# Substitutions in a minibinder against a Raineyella PqqD family chaperone

The target is a PqqD family peptide modification chaperone from Raineyella.

Target sequence: MNVGSDAKENPSCEQLGYRLADGVGAVEVDGIFYVAPVPQGPIRILAGSAAVIWRELITDGSAGTLADRVAGSVGVDVAEVRASVRMFIDELLRDGLLTRR

Starting binder sequence: QSRASILEALKEWIKENYGEEALKEVEEALEKAASLSPPASYTILPPNSPNASEAFLEYIEEVKKEEEEEEEEEEQ

This is the structural model for those sequences.
Amino acid sequence: MNVGSDAKENPSCEQLGYRLADGVGAVEVDGIFYVAPVPQGPIRILAGSAAVIWRELITDGSAGTLADRVAGSVGVDVAEVRASVRMFIDELLRDGLLTRR
Amino acid sequence: QSRASILEALKEWIKENYGEEALKEVEEALEKAASLSPPASYTILPPNSPNASEAFLEYIEEVKKEEEEEEEEEEQ
Repeated sequence: MNVGSDAKENPSCEQLGYRLADGVGAVEVDGIFYVAPVPQGPIRILAGSAAVIWRELITDGSAGTLADRVAGSVGVDVAEVRASVRMFIDELLRDGLLTRR
Repeated sequence: QSRASILEALKEWIKENYGEEALKEVEEALEKAASLSPPASYTILPPNSPNASEAFLEYIEEVKKEEEEEEEEEEQ
């Protein structure tokens, strides 16, 4: 059994979570989020499952539990949403709406 | 609970400031929200204005604040 003292070598850093990117505004109405770079930029409308993911994300940006929390919120097995959650997070990162902590 | 009222005000504002095509995108997004489809976002392209997204978000906050004030008054 390996007993390395360097327990902080793997995933203890930047993979821990996400947060709203600087210069991005977000407002919720009736379970729908409107998210956009301010003062000007494309406005993203997050509804349904996308809104669920976003809400869990801004409530607790922890990457390791996000898919589980989303699955619990909608009452499904985490295996049904894990890939979709990961792909949607990647989309938000690419669009500059989300950043790693 | 004037949630339909908030959405109607928002839709009217979007139609006036972003156009009919943007309104249709919002309506499609709301319809898909009821179906719990795979996560997708819908994008409204702002008009050619330097503060378009800021104005949009500020308008939503104003409408939302008005509803919250009405709810508080009814509780009293």

All structures and binding effects described here are computed estimates that only experiments could confirm.

## Step 1: Leu30Glu

Leu30, in the binder's second helix, rests against target Ile32. Replacing it with glutamate is predicted to diminish binding, so the starting design remains the running best. The variant cannot be placed reliably on the target, perhaps because a carboxylate is a poor partner for isoleucine.

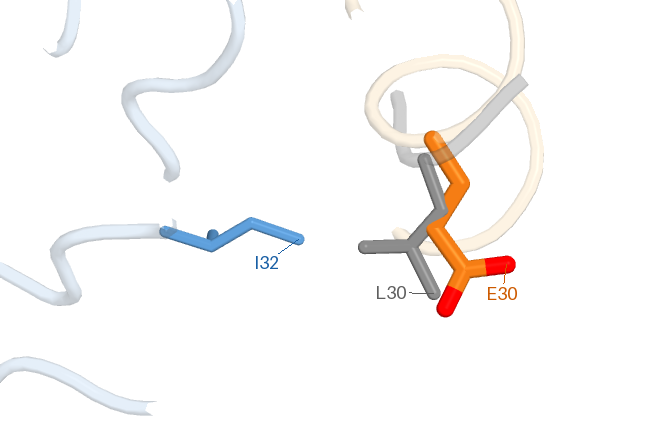
Leu30Glu beside target Ile32, with the old side chain gray, the new one orange and target residues blue. Only one of the repeated predictions is pictured each time, with dashes for its possible hydrogen bonds; the discussion ignores those that don't recur across predictions.

## Step 2: Ala40Pro, Ser41Gly, Tyr42Met

In the loop before the binder's strand, Ala40 grazes target Ile45, Ala50 and Phe88. Ser41 contacts target Arg44 and hydrogen bonds to Glu91, while Tyr42 pairs its backbone with target Ile45. Computed binding is essentially unchanged, and the substitutions are not kept. Pro40 settles against target Ala50 and Phe88, and binder Thr43 takes over the backbone pairing. Lost contacts, including those to target Glu91 and Ser49, may offset these additions.

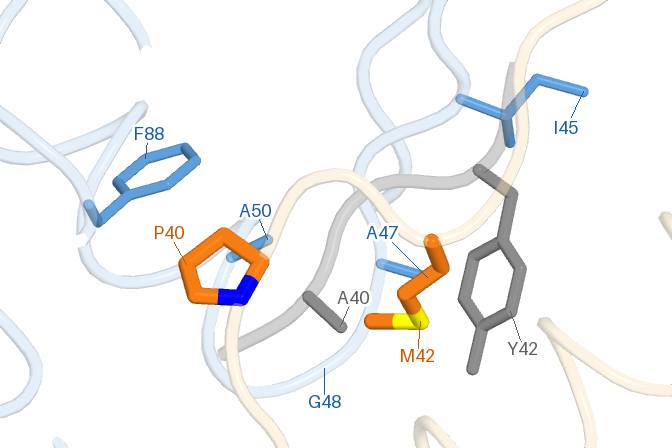
Tyr42Met and Ala40Pro with target Ile45, Ala50 and Phe88.

## Step 3: Leu30Ile

Isoleucine replaces the binder leucine that meets target Ile32. Predicted affinity is lower, and Leu30 stays. No dependable complex emerges. Hydrophobicity alone seems insufficient here, and leucine's shape or greater helix propensity may matter too.

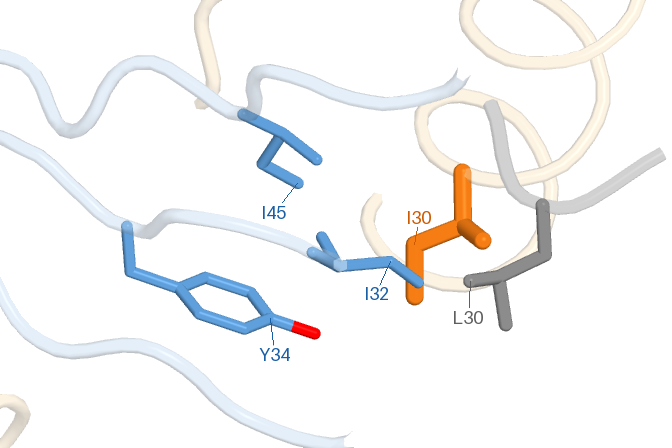
Leu30Ile with target Ile32, Tyr34 and Ile45.

## Step 4: Ser53Leu

Ser53, in the binder's third helix, hydrogen bonds to the backbone of target Pro37, Pro39, Gln40 and Gly41. Leucine is disfavored by the calculation and is dropped. The variant's placement is uncertain, but a small hydroxyl-bearing side chain probably fits this target loop in a way that a bulky hydrocarbon cannot.

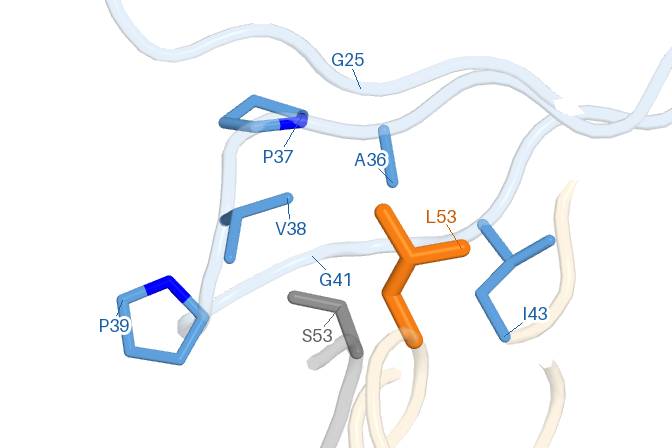
Ser53Leu with target Pro37, Pro39, Gly41 and Ile43.

## Step 5: Pro39Met, Ser41Arg, Glu61Gln

Binder Pro39 occupies a pocket formed by target Ser49, Ala50, Ile53, Ser84 and Phe88. Ser41 hydrogen bonds to target Glu91, and Glu61, in the third helix, touches target Val27. Computed binding goes down, and the set is discarded. The binding mode is unresolved. Losing the compact proline ring could be responsible, although the three effects cannot be separated.

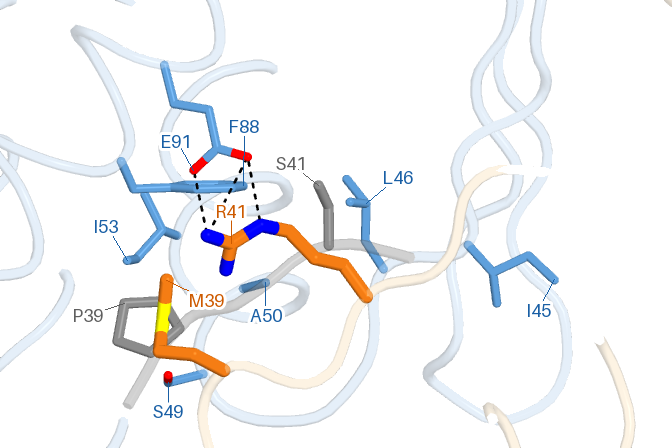
Pro39Met and Ser41Arg with target Ala50, Ile53, Phe88 and Glu91.

## Step 6: Ser53Thr, Phe56Leu, Glu61Pro

Along the binder's third helix, Ser53 bonds to the target loop, Phe56 lies against target Tyr34 and Ile43, and Glu61 touches target Val27. The result is a large predicted loss, and none is retained. No reliable arrangement is found. Threonine may crowd the loop, leucine removes an aromatic surface, and proline could disrupt the helix.

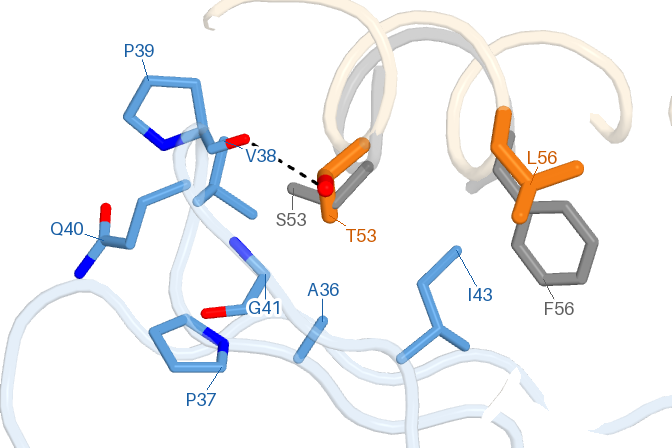
Ser53Thr and Phe56Leu with target Pro37 through Gly41 and Ile43.

## Step 7: Pro39Phe, Tyr42Trp, Thr43Tyr

Binder Pro39 fills the pocket beside target Phe88, Tyr42 pairs with target Ile45, and Thr43, on the strand, touches target Pro42. Together the substitutions are predicted to diminish binding and are set aside. The complex is poorly defined, possibly because three larger side chains overcrowd this segment.

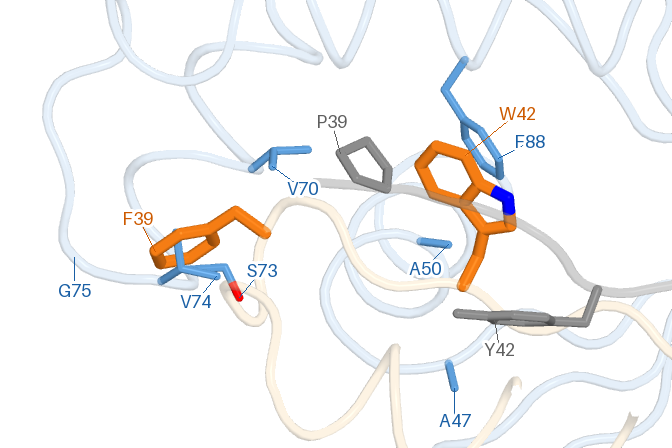
Pro39Phe and Tyr42Trp, with the variant laid onto the earlier design's pose, near target Ala47, Ala50 and Phe88.

## Step 8: Pro50Met

Pro50, in the loop before the binder's third helix, only brushes target Pro39 and Gln40. Predicted affinity is lower with methionine, so proline stays. The variant has no well-defined position on the target. Such faint contacts do not explain the result, though proline may help shape the loop.

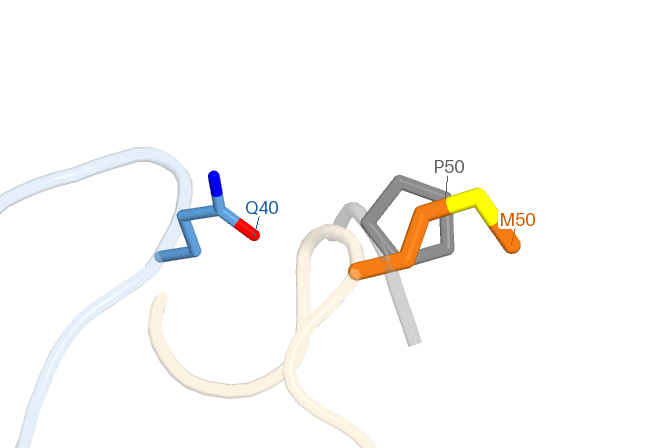
Pro50Met near target Gln40.

## Step 9: Ile44Thr

Ile44, on the binder's strand, pairs its backbone with target Ile43 and contacts target Ile45. Threonine is predicted to boost binding, and this variant becomes the running best.

Thr44 lies against target Pro42 and Arg44 and hydrogen bonds to the arginine. The preceding loop also shifts: binder Ala40 moves into the pocket as Pro39 gives up contacts there, and Tyr42 now lies among target Leu46, Phe88, Leu92 and Leu97. Threonine keeps the branching that suits a strand while adding a hydroxyl, which plausibly favors this new alignment.

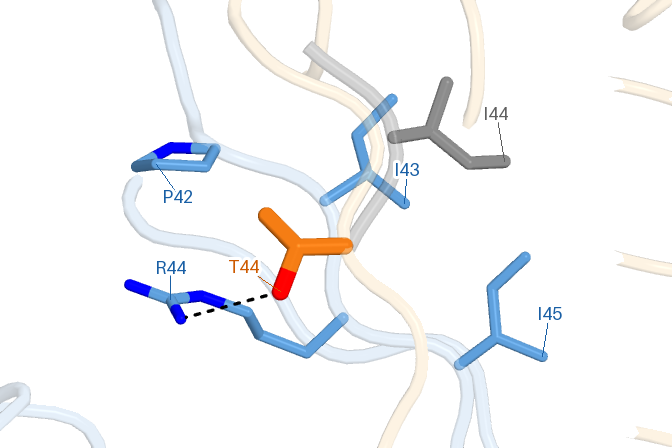
Ile44Thr with target Pro42, Ile43, Arg44 and Ile45.

## Step 10: Ala40Pro, Tyr42Met, Glu62Leu

Binder Ala40 now contacts target Ser49, Ala50 and Phe88. Tyr42 sits among target Arg44, Leu46, Phe88, Glu91, Leu92 and Leu97 and hydrogen bonds to Asp95. Glu62, in the third helix, has no lasting target contact. Computed binding goes up, and all three are carried forward.

Pro40 additionally reaches target Ile53, Met42 keeps the tyrosine's neighbors without the Asp95 bond, and Leu62 stays off the interface. Fuller occupation of the pocket may help. Ala40Pro and Tyr42Met brought no predicted gain in step 2, so the shifted loop could matter, but the accompanying substitutions also differ.

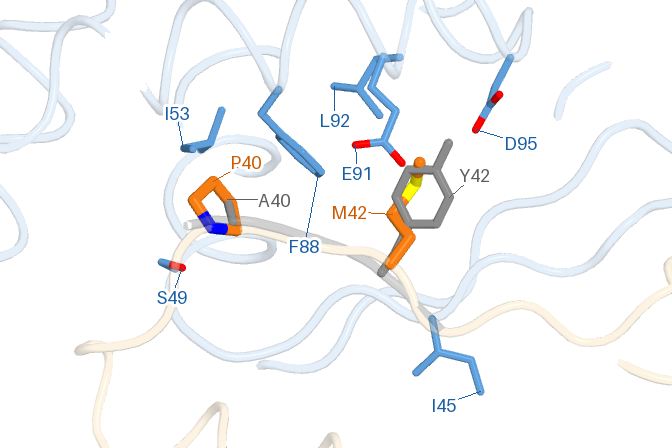
Tyr42Met and Ala40Pro with target Ser49, Ile53, Phe88, Leu92 and Asp95.

## Step 11: Glu27Leu, Ser37Gly, Pro38Gly

Binder Glu27, in the second helix, and Ser37, in the following loop, make no persistent target contacts. Pro38 forms a backbone hydrogen bond to target Ser49. The combination is favored by the calculation and becomes the running best. Gly38 preserves that bond, while Leu27 and Gly37 remain unengaged. Elsewhere, binder Trp13 gains contact with target Ile43 and a few other contacts lapse. These changes offer no clear explanation, although a more flexible loop might seat more easily.

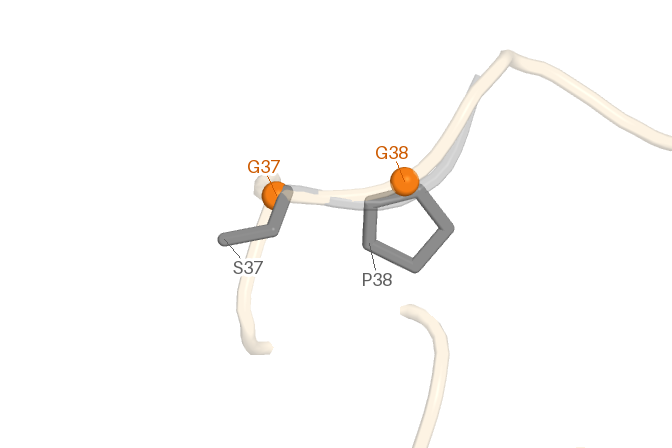
Pro38Gly and Ser37Gly, with no target residue close enough to be drawn.

## Step 12: Leu10Tyr, Ala33Ile, Ser49Gly

Leu10, in the binder's first helix, contacts target Tyr34. Ala33, in the second, meets target Ala47, and the binder's loop residue Ser49 skims target Gln40. Predicted affinity is much lower, and the running best stands. The variant cannot be positioned with confidence. Larger side chains at 10 and 33 may hold the helices away from the target, though glycine could also loosen the loop.

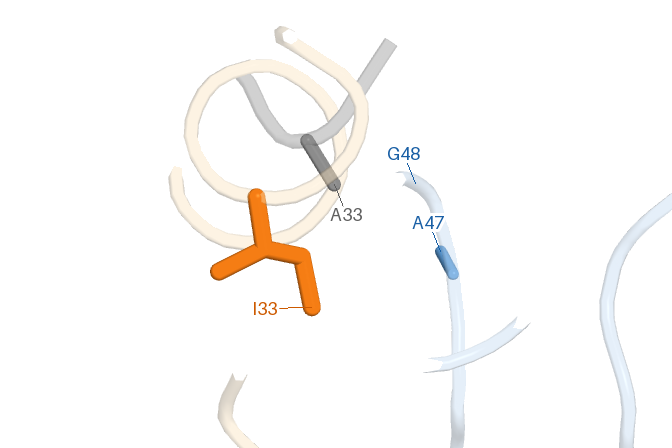
Ala33Ile with target Ala47 and Gly48.

## Step 13: Leu7Ala, Gly38Ala, Lys65Arg

Leu7, in the binder's first helix, lightly touches target Val29 and Asp30. Gly38 bonds through its backbone to target Ser49, and Lys65, in the third helix, has no stable target partner. The set gives a predicted gain and is adopted. All three positions keep essentially the same contacts, while binder Leu10 gains target Val29 and binder Leu36 loses target Gly48. A smaller residue at 7 may let the helix settle, but no substitution is tested alone.

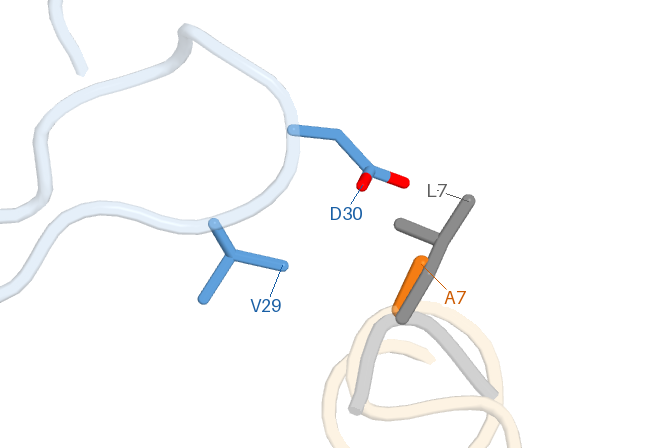
Leu7Ala near target Val29 and Asp30.

## Step 14: Ala7Arg, Trp13Met, Ser49Thr

In the binder's first helix, Ala7 grazes target Val29 and Asp30, and Trp13 rests on target Ile43. Binder Ser49 lies at the edge of target Gln40. Computed binding goes down sharply, and the substitutions are rejected. Arg7 forms a salt bridge with target Asp30, and Thr49 changes little, but Met13 loses Ile43. Binder Thr44, Pro47 and Ala52 also lose contacts with the target loop spanning Pro39 to Pro42. These losses appear to outweigh the new charge pair.

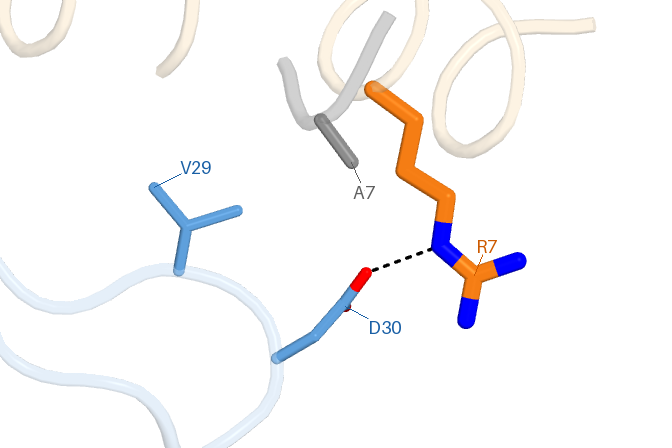
Ala7Arg with target Val29 and Asp30.

## Step 15: Leu10Phe, Met42His, Ser53Gln

Binder Leu10 contacts target Val29 and Tyr34, Met42 nestles among target Leu46, Phe88 and Leu92, and Ser53 bonds to the target loop's backbone. The set is strongly disfavored by the calculation and is not kept. No trustworthy complex results. Phenylalanine and glutamine may be too large for their sites, and histidine too polar for its surroundings.

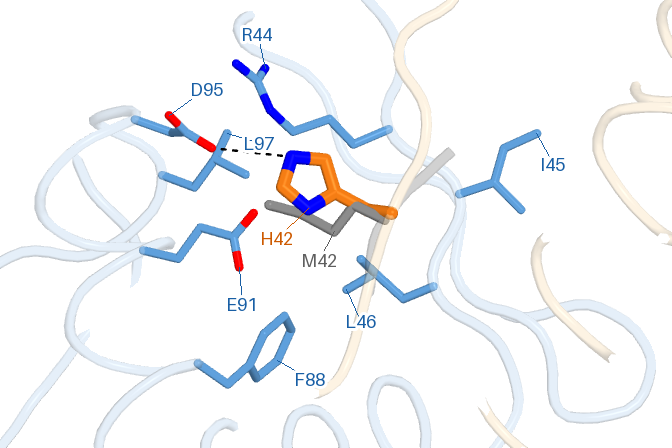
Met42His with target Arg44, Leu46, Phe88, Glu91 and Asp95.

## Step 16: Trp13Met, Leu30Gln, Ala38Pro

Binder Trp13 contacts target Ile43, Leu30 contacts target Ile32, and Ala38 hydrogen bonds to target Ser49. A large predicted loss follows, leaving the running best unchanged. Met13 hardly reaches Ile43, Gln30 puts a polar group against Ile32, and the Ser49 bond disappears. Proline at 38 made that bond in step 10, so it is not inherently incompatible. Weaker hydrophobic contact at 13 and 30 would be consistent with steps 1 and 14.

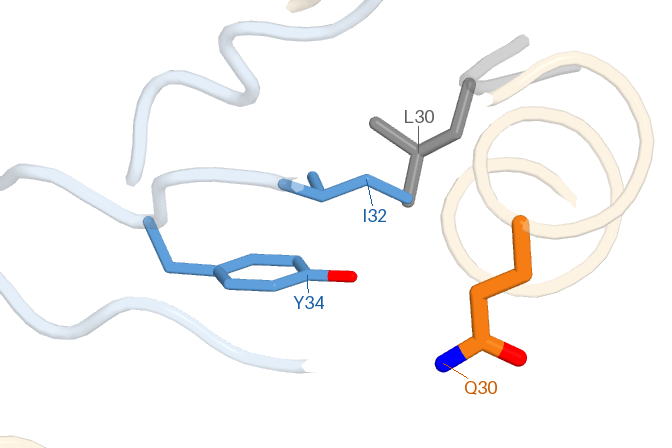
Leu30Gln, with the old binder laid onto the new pose, near target Ile32 and Tyr34.

## The resulting design

The overall best is the design from step 13, which carries Leu7Ala, Glu27Leu, Ser37Gly, Pro38Ala, Ala40Pro, Tyr42Met, Ile44Thr, Glu62Leu and Lys65Arg. Its predicted affinity is much higher than that of the starting design, and its interface is modelled with confidence.

Final binder sequence: QSRASIAEALKEWIKENYGEEALKEVLEALEKAASLGAPPSMTTLPPNSPNASEAFLEYIELVKREEEEEEEEEEQ

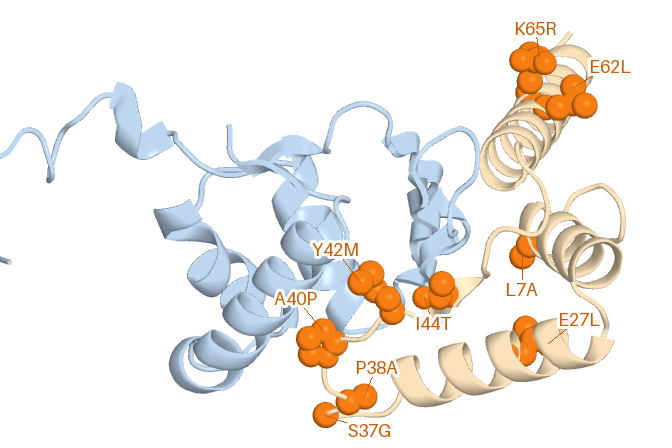
The final complex, with the target pale blue, the binder pale orange and side chains that differ from the start as orange spheres.

## What the predictions favor

The predictions favor a short binder strand whose residues 43 and 45 pair with the backbone of target Ile45 and Ile43. Between them, threonine at 44 offers a hydrogen bond to target Arg44, and it is the only substitution shown to give a predicted gain on its own. The preceding loop does well with a compact proline at 40, in the pocket lined by target Ala50, Ile53 and Phe88, and a hydrophobic methionine at 42, against target Leu46, Phe88 and Leu92.

The binder's helices cover the target's hydrophobic strands. Leu10 meets target Val29 and Tyr34, Trp13 meets Ile43, Leu30 meets Ile32, and Phe56, Leu57 and Ile60 gather around Val27. Small residues appear to suit binder position 33, facing target Ala47, and position 53, where serine bonds to the backbone of the target loop.

The calculations argue against replacing binder Leu30, Pro50 or Ser53, each of which fares worse when changed alone. With less certainty, because they were tested only in combinations, they also disfavor aromatic residues at 10, a larger residue at 33, histidine at 42 and the loss of Trp13, even alongside a new salt bridge to target Asp30.